# Editing an antibody Fv against ribosomal protein mL53

The site on large ribosomal subunit protein mL53 from *Schizosaccharomyces pombe* posed a mixed chemical problem. Its helices and loops set hydrophobic side chains among acidic and basic ones, so a binder had to cover nonpolar surface while accommodating charges of both signs. All structures and binding outcomes described here were computed, and none was measured in an experiment.

Target sequence: MIFGYINKLSILNVNPFSKASQSAKLLLAVASKETSNSLYGLNLITSLASKDTNSKPSVEVVYKDGKKLTVDPTKMNIGRLTELIDDYSKTLKFKEMMQK

Starting antibody Fv: VH: EVQLVESGGGLVQPGGSLRLSCAASGFTFSKYSMNWVRQAPGKGLEWVGEIRNGDPPDTTHYAESVKGRFTISRDDSKNSLYLQMNSLKTEDTAVYYCARLDDGYYSDDDDDDDEQPWGQGTTVTVSS VL: DIVMTQTPLSLSVTPGQPASISCKSSQSVTLYGLVTYLNWVLQKPGQSPQRLIYEGSKRDSGVPDRFSGSGSGTDFTLKISRVEAEDVGVYYCMQTKKRPTFGQGTKLEIK

Residues were numbered sequentially along each chain, not by an antibody convention. Each mutant was made from and compared with the current lead, initially the starting design.

## 1. Heavy-chain Y105D

Heavy-chain Y105D was predicted to diminish binding, though with some doubt. In CDR-H3, the tyrosine had rested against target T74, K75 and M76, whereas the aspartate mutant could not be placed reliably. A small, charged side chain was presumably a poor cover for this loop.

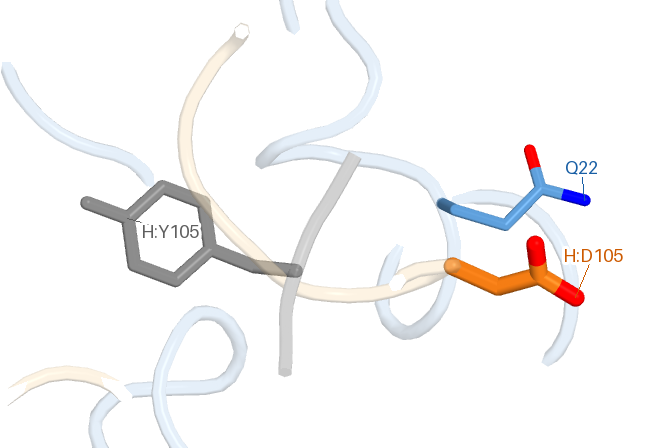
Heavy-chain Y105D is shown near target Q22, with the old binder laid onto the new pose, the old side chain gray, the new one orange and target residues blue. In every panel, a dashed line is a polar contact in that particular model; a bond that most other predictions lack is treated as absent in the text.

## 2. Light-chain T30D and K98N

With light-chain T30D and K98N, the Fv was probably less likely to bind, by the model. Neither original residue, in CDR-L1 and CDR-L3 respectively, had held a stable target contact, and the mutant's binding mode was uncertain. The contacts did not explain the result.

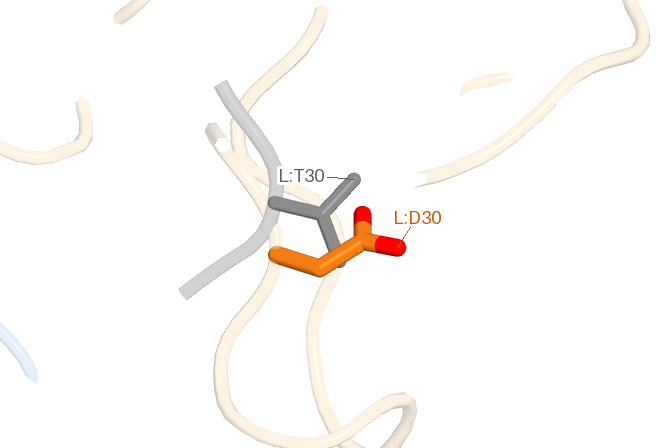
Light-chain T30D is shown with no target residue close enough to draw.

## 3. Heavy-chain R52N, D103H and S107Y

The heavy-chain R52N, D103H and S107Y mutant was predicted to bind more weakly. R52 in CDR-H2 had formed a salt bridge with target E83 while lying near the like-charged target R80. In CDR-H3, D103 and S107 had only grazed target N77 and K19, respectively. No dependable pose emerged. Losing the salt bridge may have mattered, but the edits were not separated.

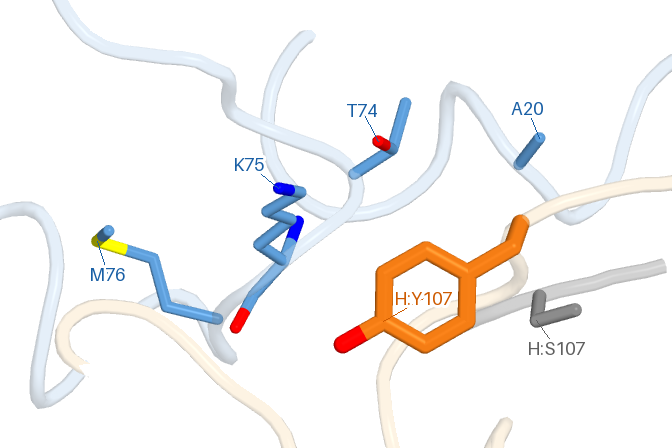
Heavy-chain S107Y is shown with target A20, T74, K75 and M76.

## 4. Heavy-chain K31Y and light-chain Y37F

Heavy-chain K31Y with light-chain Y37F was predicted to boost binding, and this mutant became the current lead. In CDR-H1, the new tyrosine brushed target K75, where the lysine had made no lasting contact. In CDR-L1, removing the hydroxyl exchanged a hydrogen bond to the target G79 backbone for packing against target N77. Light-chain V35 also reached target I78, while heavy-chain Y105 left target M76. Closer light-chain packing was a plausible cause, although neither edit was tested alone.

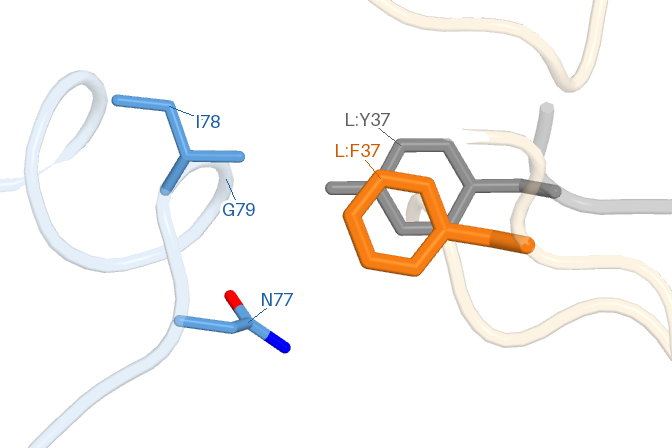
Light-chain Y37F is shown with target N77, I78 and G79.

## 5. Heavy-chain R52D

Heavy-chain R52D left predicted binding about the same and was not kept. Reversing the charge replaced the salt bridge to target E83 with one to target R80, previously a like-charged neighbor. Either charge could apparently find a partner here. Elsewhere, light-chain L34 moved from target L26 to A29, and heavy-chain Y106 lost target Q22.

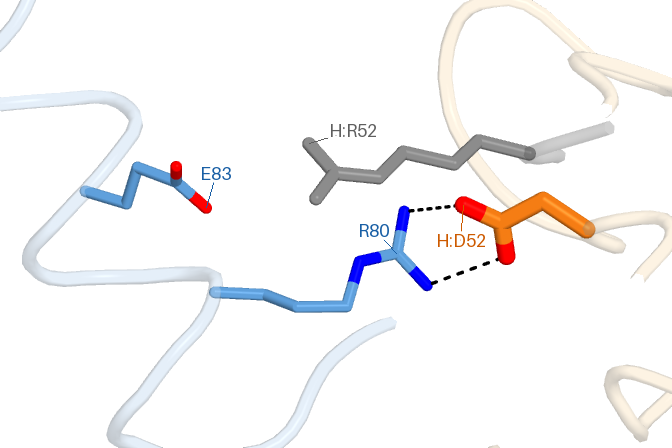
Heavy-chain R52D is shown with target R80 and E83.

## 6. Light-chain K97L

Light-chain K97L was computed to be slightly favorable and was carried forward. Neither lysine nor leucine at this CDR-L3 position engaged the target consistently, so the contacts left the small gain unexplained.

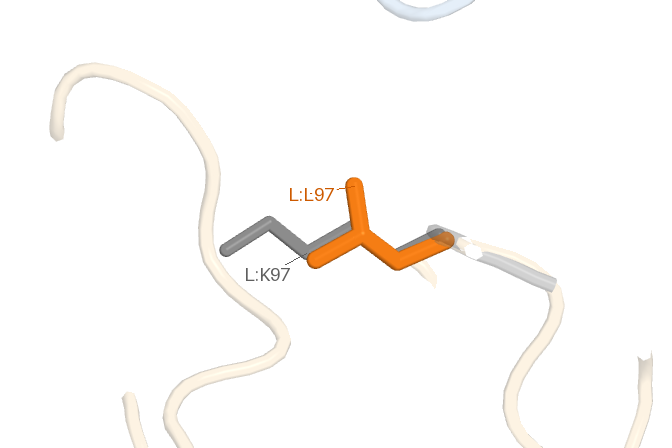
Light-chain K97L is shown without target residues, none being near enough to draw.

## 7. Heavy-chain P56L, Y105P and E115I

The mutant carrying heavy-chain P56L, Y105P and E115I was predicted to bind far more tightly and became the current lead. Unlike the proline it replaced, L56 in CDR-H2 lay against target M76 and R80. In CDR-H3, P105 covered target K75 and M76 instead of T74 and K75, while position 115 remained out of steady contact.

More of CDR-H2 joined the interface: heavy-chain N53 hydrogen-bonded to the target K75 backbone, heavy-chain D55 leaned on that lysine, and heavy-chain P57 met target L84. Heavy-chain R52 lost its packing with target R80, and heavy-chain Y106 released target T74 and M76. Leucine plausibly suited the methionine and the arginine's aliphatic stem, and proline may have reshaped CDR-H3, but the gain belonged to the combination.

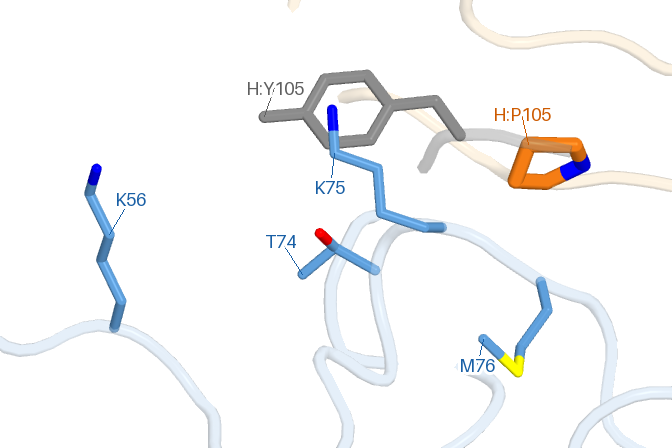
Heavy-chain Y105P is shown with target K56, T74, K75 and M76.

## 8. Heavy-chain P57S and D112G, light-chain F37Y

Together, heavy-chain P57S and D112G and light-chain F37Y were computed to be strongly unfavorable. Serine gave up the proline's contact with target L84, and glycine removed a CDR-H3 salt bridge to target K19. The restored tyrosine again hydrogen-bonded to the target G79 backbone in place of packing against N77. Heavy-chain N53 also lost its hydrogen bond. These losses apparently outweighed new contacts from heavy-chain Y106 to target S23 and N77.

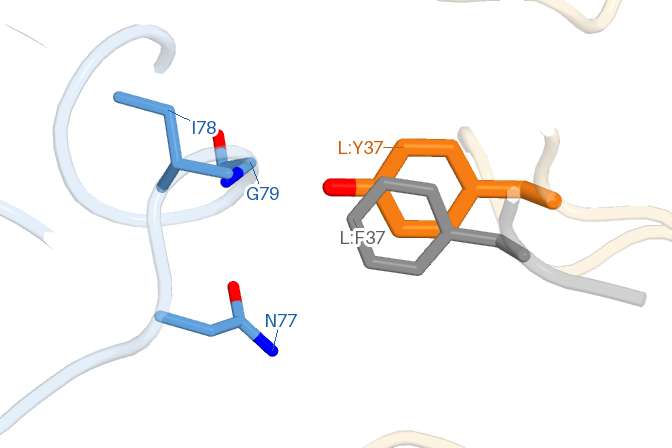
Light-chain F37Y is shown with target N77, I78 and G79.

## 9. Heavy-chain D108W, light-chain L31H and Y32N

Heavy-chain D108W with light-chain L31H and Y32N made the Fv far less likely to bind, by the model. The CDR-H3 aspartate had hydrogen-bonded to target S18 and the K19 backbone. In CDR-L1, L31 had contacted target I78, and Y32 had covered target M1, V30 and T82, hydrogen-bonding to the last. The mutant had no well-defined pose, perhaps because it put bulk at a polar site and polar groups on a largely hydrophobic one.

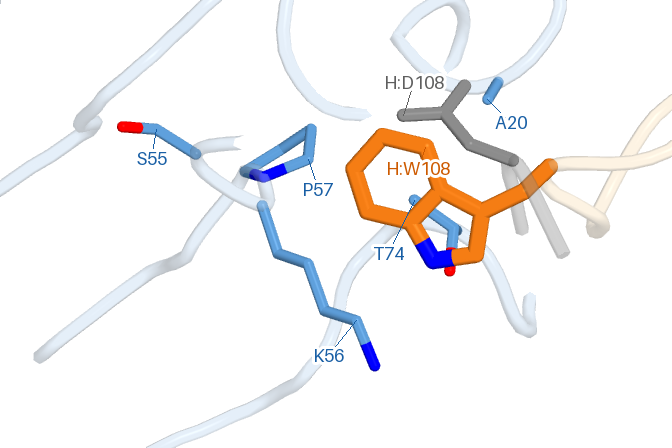
Heavy-chain D108W is shown with target A20, S55, K56, P57 and T74, the old binder laid onto the new pose.

## 10. Heavy-chain D102W and S107K, light-chain L31W

Heavy-chain D102W and S107K plus light-chain L31W were predicted to diminish binding. In CDR-H3, W102 traded a salt bridge with target R80 for packing against target N77 and R80, while K107, like serine, only skimmed target K19. Light-chain W31 kept target I78, added L26 and V30, and hydrogen-bonded to T82. However, the pose shifted, and heavy-chain D55, P57 and P105 lost packing with target K75, L84 and M76, respectively. The large rings may have gained local contact at the expense of overall fit.

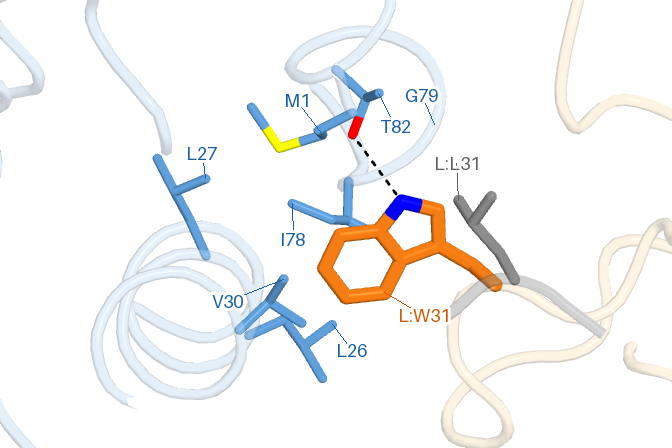
Light-chain L31W is shown with target residues including L26, V30, I78 and T82.

## 11. Light-chain T30E

Light-chain T30E was computed to be neutral and was not retained. Neither side chain at this CDR-L1 position held a target contact. A new hydrogen bond from the heavy-chain S107 backbone to target K19 brought no evident benefit.

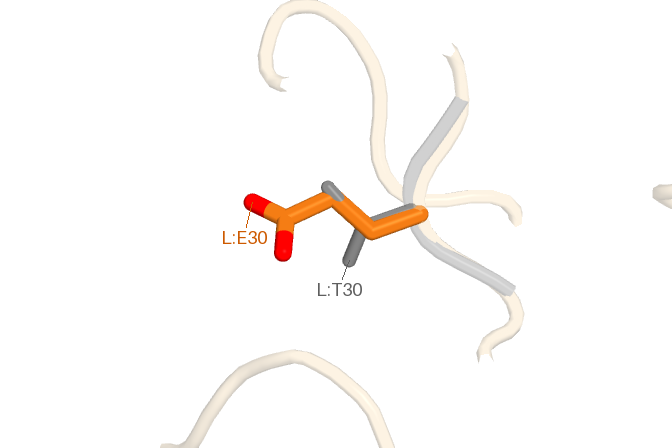
Light-chain T30E is shown with no target residue within drawing range.

## 12. Heavy-chain Y32F and Q116N

After heavy-chain Y32F and Q116N, predicted binding was essentially unchanged, and the current lead stood. These CDR-H1 and CDR-H3 positions lacked persistent target contacts before and after. Target K19 gained a salt bridge with heavy-chain D110 and packing from heavy-chain D113, without apparent effect.

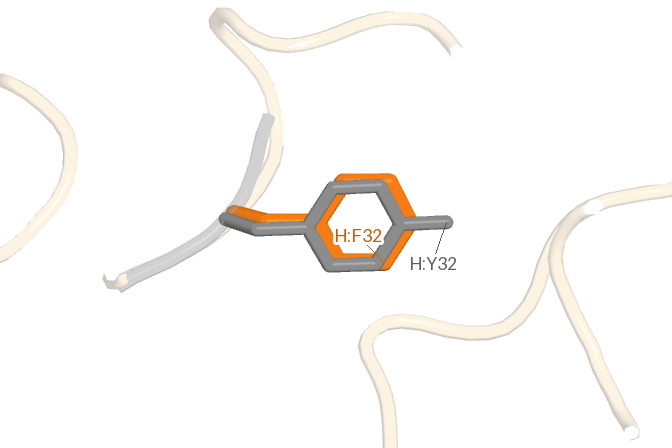
Heavy-chain Y32F is shown with no target residue near enough to include.

## 13. Heavy-chain N53E, D108F and D112E

With heavy-chain N53E, D108F and D112E, the Fv was predicted to bind much more weakly. The original residues had supplied, respectively, the hydrogen bond to the target K75 backbone, hydrogen bonds to target S18 and K19, and a salt bridge to K19. The mutant could not be positioned with confidence. Phenylalanine cannot reproduce aspartate's hydrogen bonding, a possible cause shared with mutant 9, though neither isolated that position.

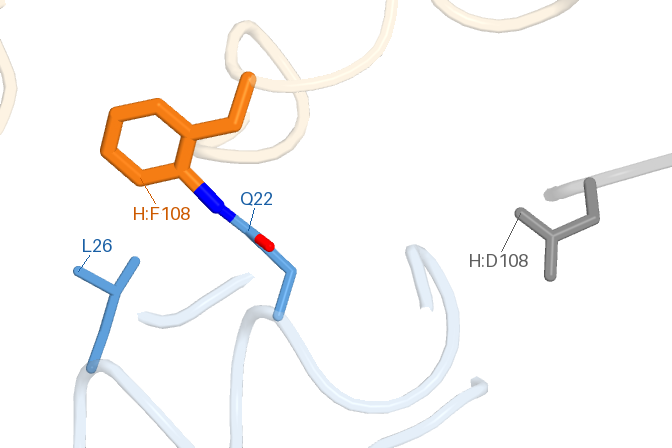
Heavy-chain D108F is shown with target Q22 and L26, the old binder laid onto the new pose.

## 14. Heavy-chain L56P and D111E, light-chain F37Y

Heavy-chain L56P and D111E with light-chain F37Y were predicted to diminish binding sharply. Proline forfeited the leucine's contacts with target M76 and R80, and neighboring heavy-chain N53, D55 and P57 lost contacts too. Position 111 in CDR-H3 stayed unengaged, while the tyrosine again swapped target N77 for the G79 backbone. New CDR-H3 contacts with target K19, A20 and N77 did not compensate. As in mutant 7, the pattern suggested that leucine helped seat CDR-H2.

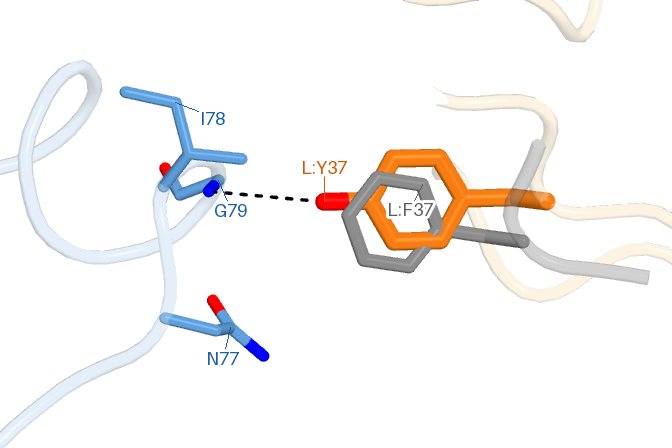
Light-chain F37Y is shown beside target N77, I78 and G79.

## 15. Heavy-chain Y32F and P57K, light-chain T30E

Combining heavy-chain Y32F and P57K with light-chain T30E was computed to be slightly favorable, and all three edits were kept. Heavy-chain K57 lost the proline's contact with target L84, and none of the new residues bound the target steadily. Heavy-chain D58 no longer lay near the like-charged target D87, possibly easing repulsion, although that had not rescued mutant 8. The earlier neutral results involving the other two edits pointed tentatively to P57K.

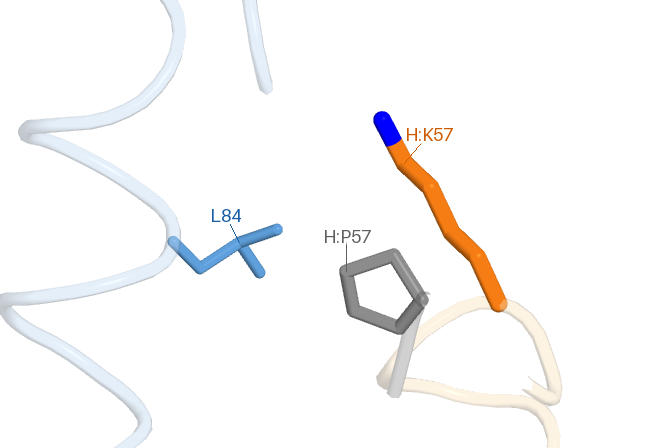
Heavy-chain P57K is shown with target L84.

## The resulting design and the target's preferences

Mutant 15 was the best design overall, with a confidently modelled interface and far tighter predicted binding than the start. It carried heavy-chain K31Y, Y32F, P56L, P57K, Y105P and E115I, and light-chain T30E, Y37F and K97L.

Final sequences: VH: EVQLVESGGGLVQPGGSLRLSCAASGFTFSYFSMNWVRQAPGKGLEWVGEIRNGDLKDTTHYAESVKGRFTISRDDSKNSLYLQMNSLKTEDTAVYYCARLDDGPYSDDDDDDDIQPWGQGTTVTVSS VL: DIVMTQTPLSLSVTPGQPASISCKSSQSVELYGLVTFLNWVLQKPGQSPQRLIYEGSKRDSGVPDRFSGSGSGTDFTLKISRVEAEDVGVYYCMQTLKRPTFGQGTKLEIK

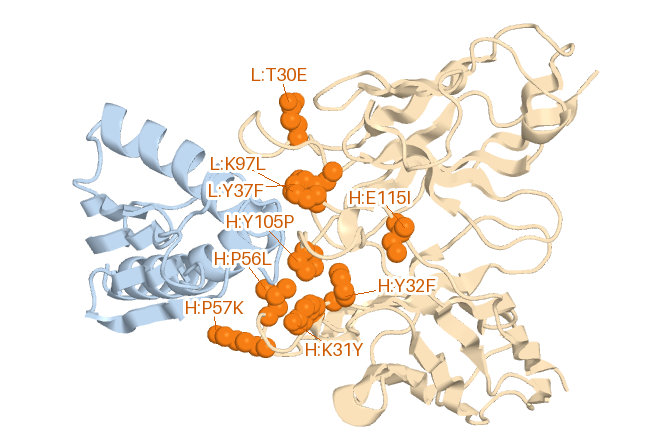
The whole final complex is shown with the target pale blue, the binder pale orange and side chains that differ from the start as orange spheres.

The predictions favored nonpolar packing around target M76, N77 and I78, supplied by heavy-chain L56 and P105 and light-chain F37. Aliphatic light-chain L31, L34 and V35 and aromatic Y32 covered the helical patch of target L26, V30, I78 and T82. Polar partners completed the favored interface: heavy-chain N53 and D55 for target K75, heavy-chain D102 for target R80, and heavy-chain D108 for target S18 and K19. Heavy-chain position 52 accepted either arginine or aspartate.

Mostly on evidence from combined edits, the predictions disfavored proline at heavy-chain 56, large aromatics at heavy-chain 102 and 108, and probably aspartate at heavy-chain 105. In the light chain, they argued against histidine or tryptophan at 31, asparagine at 32 and a restored hydroxyl at 37.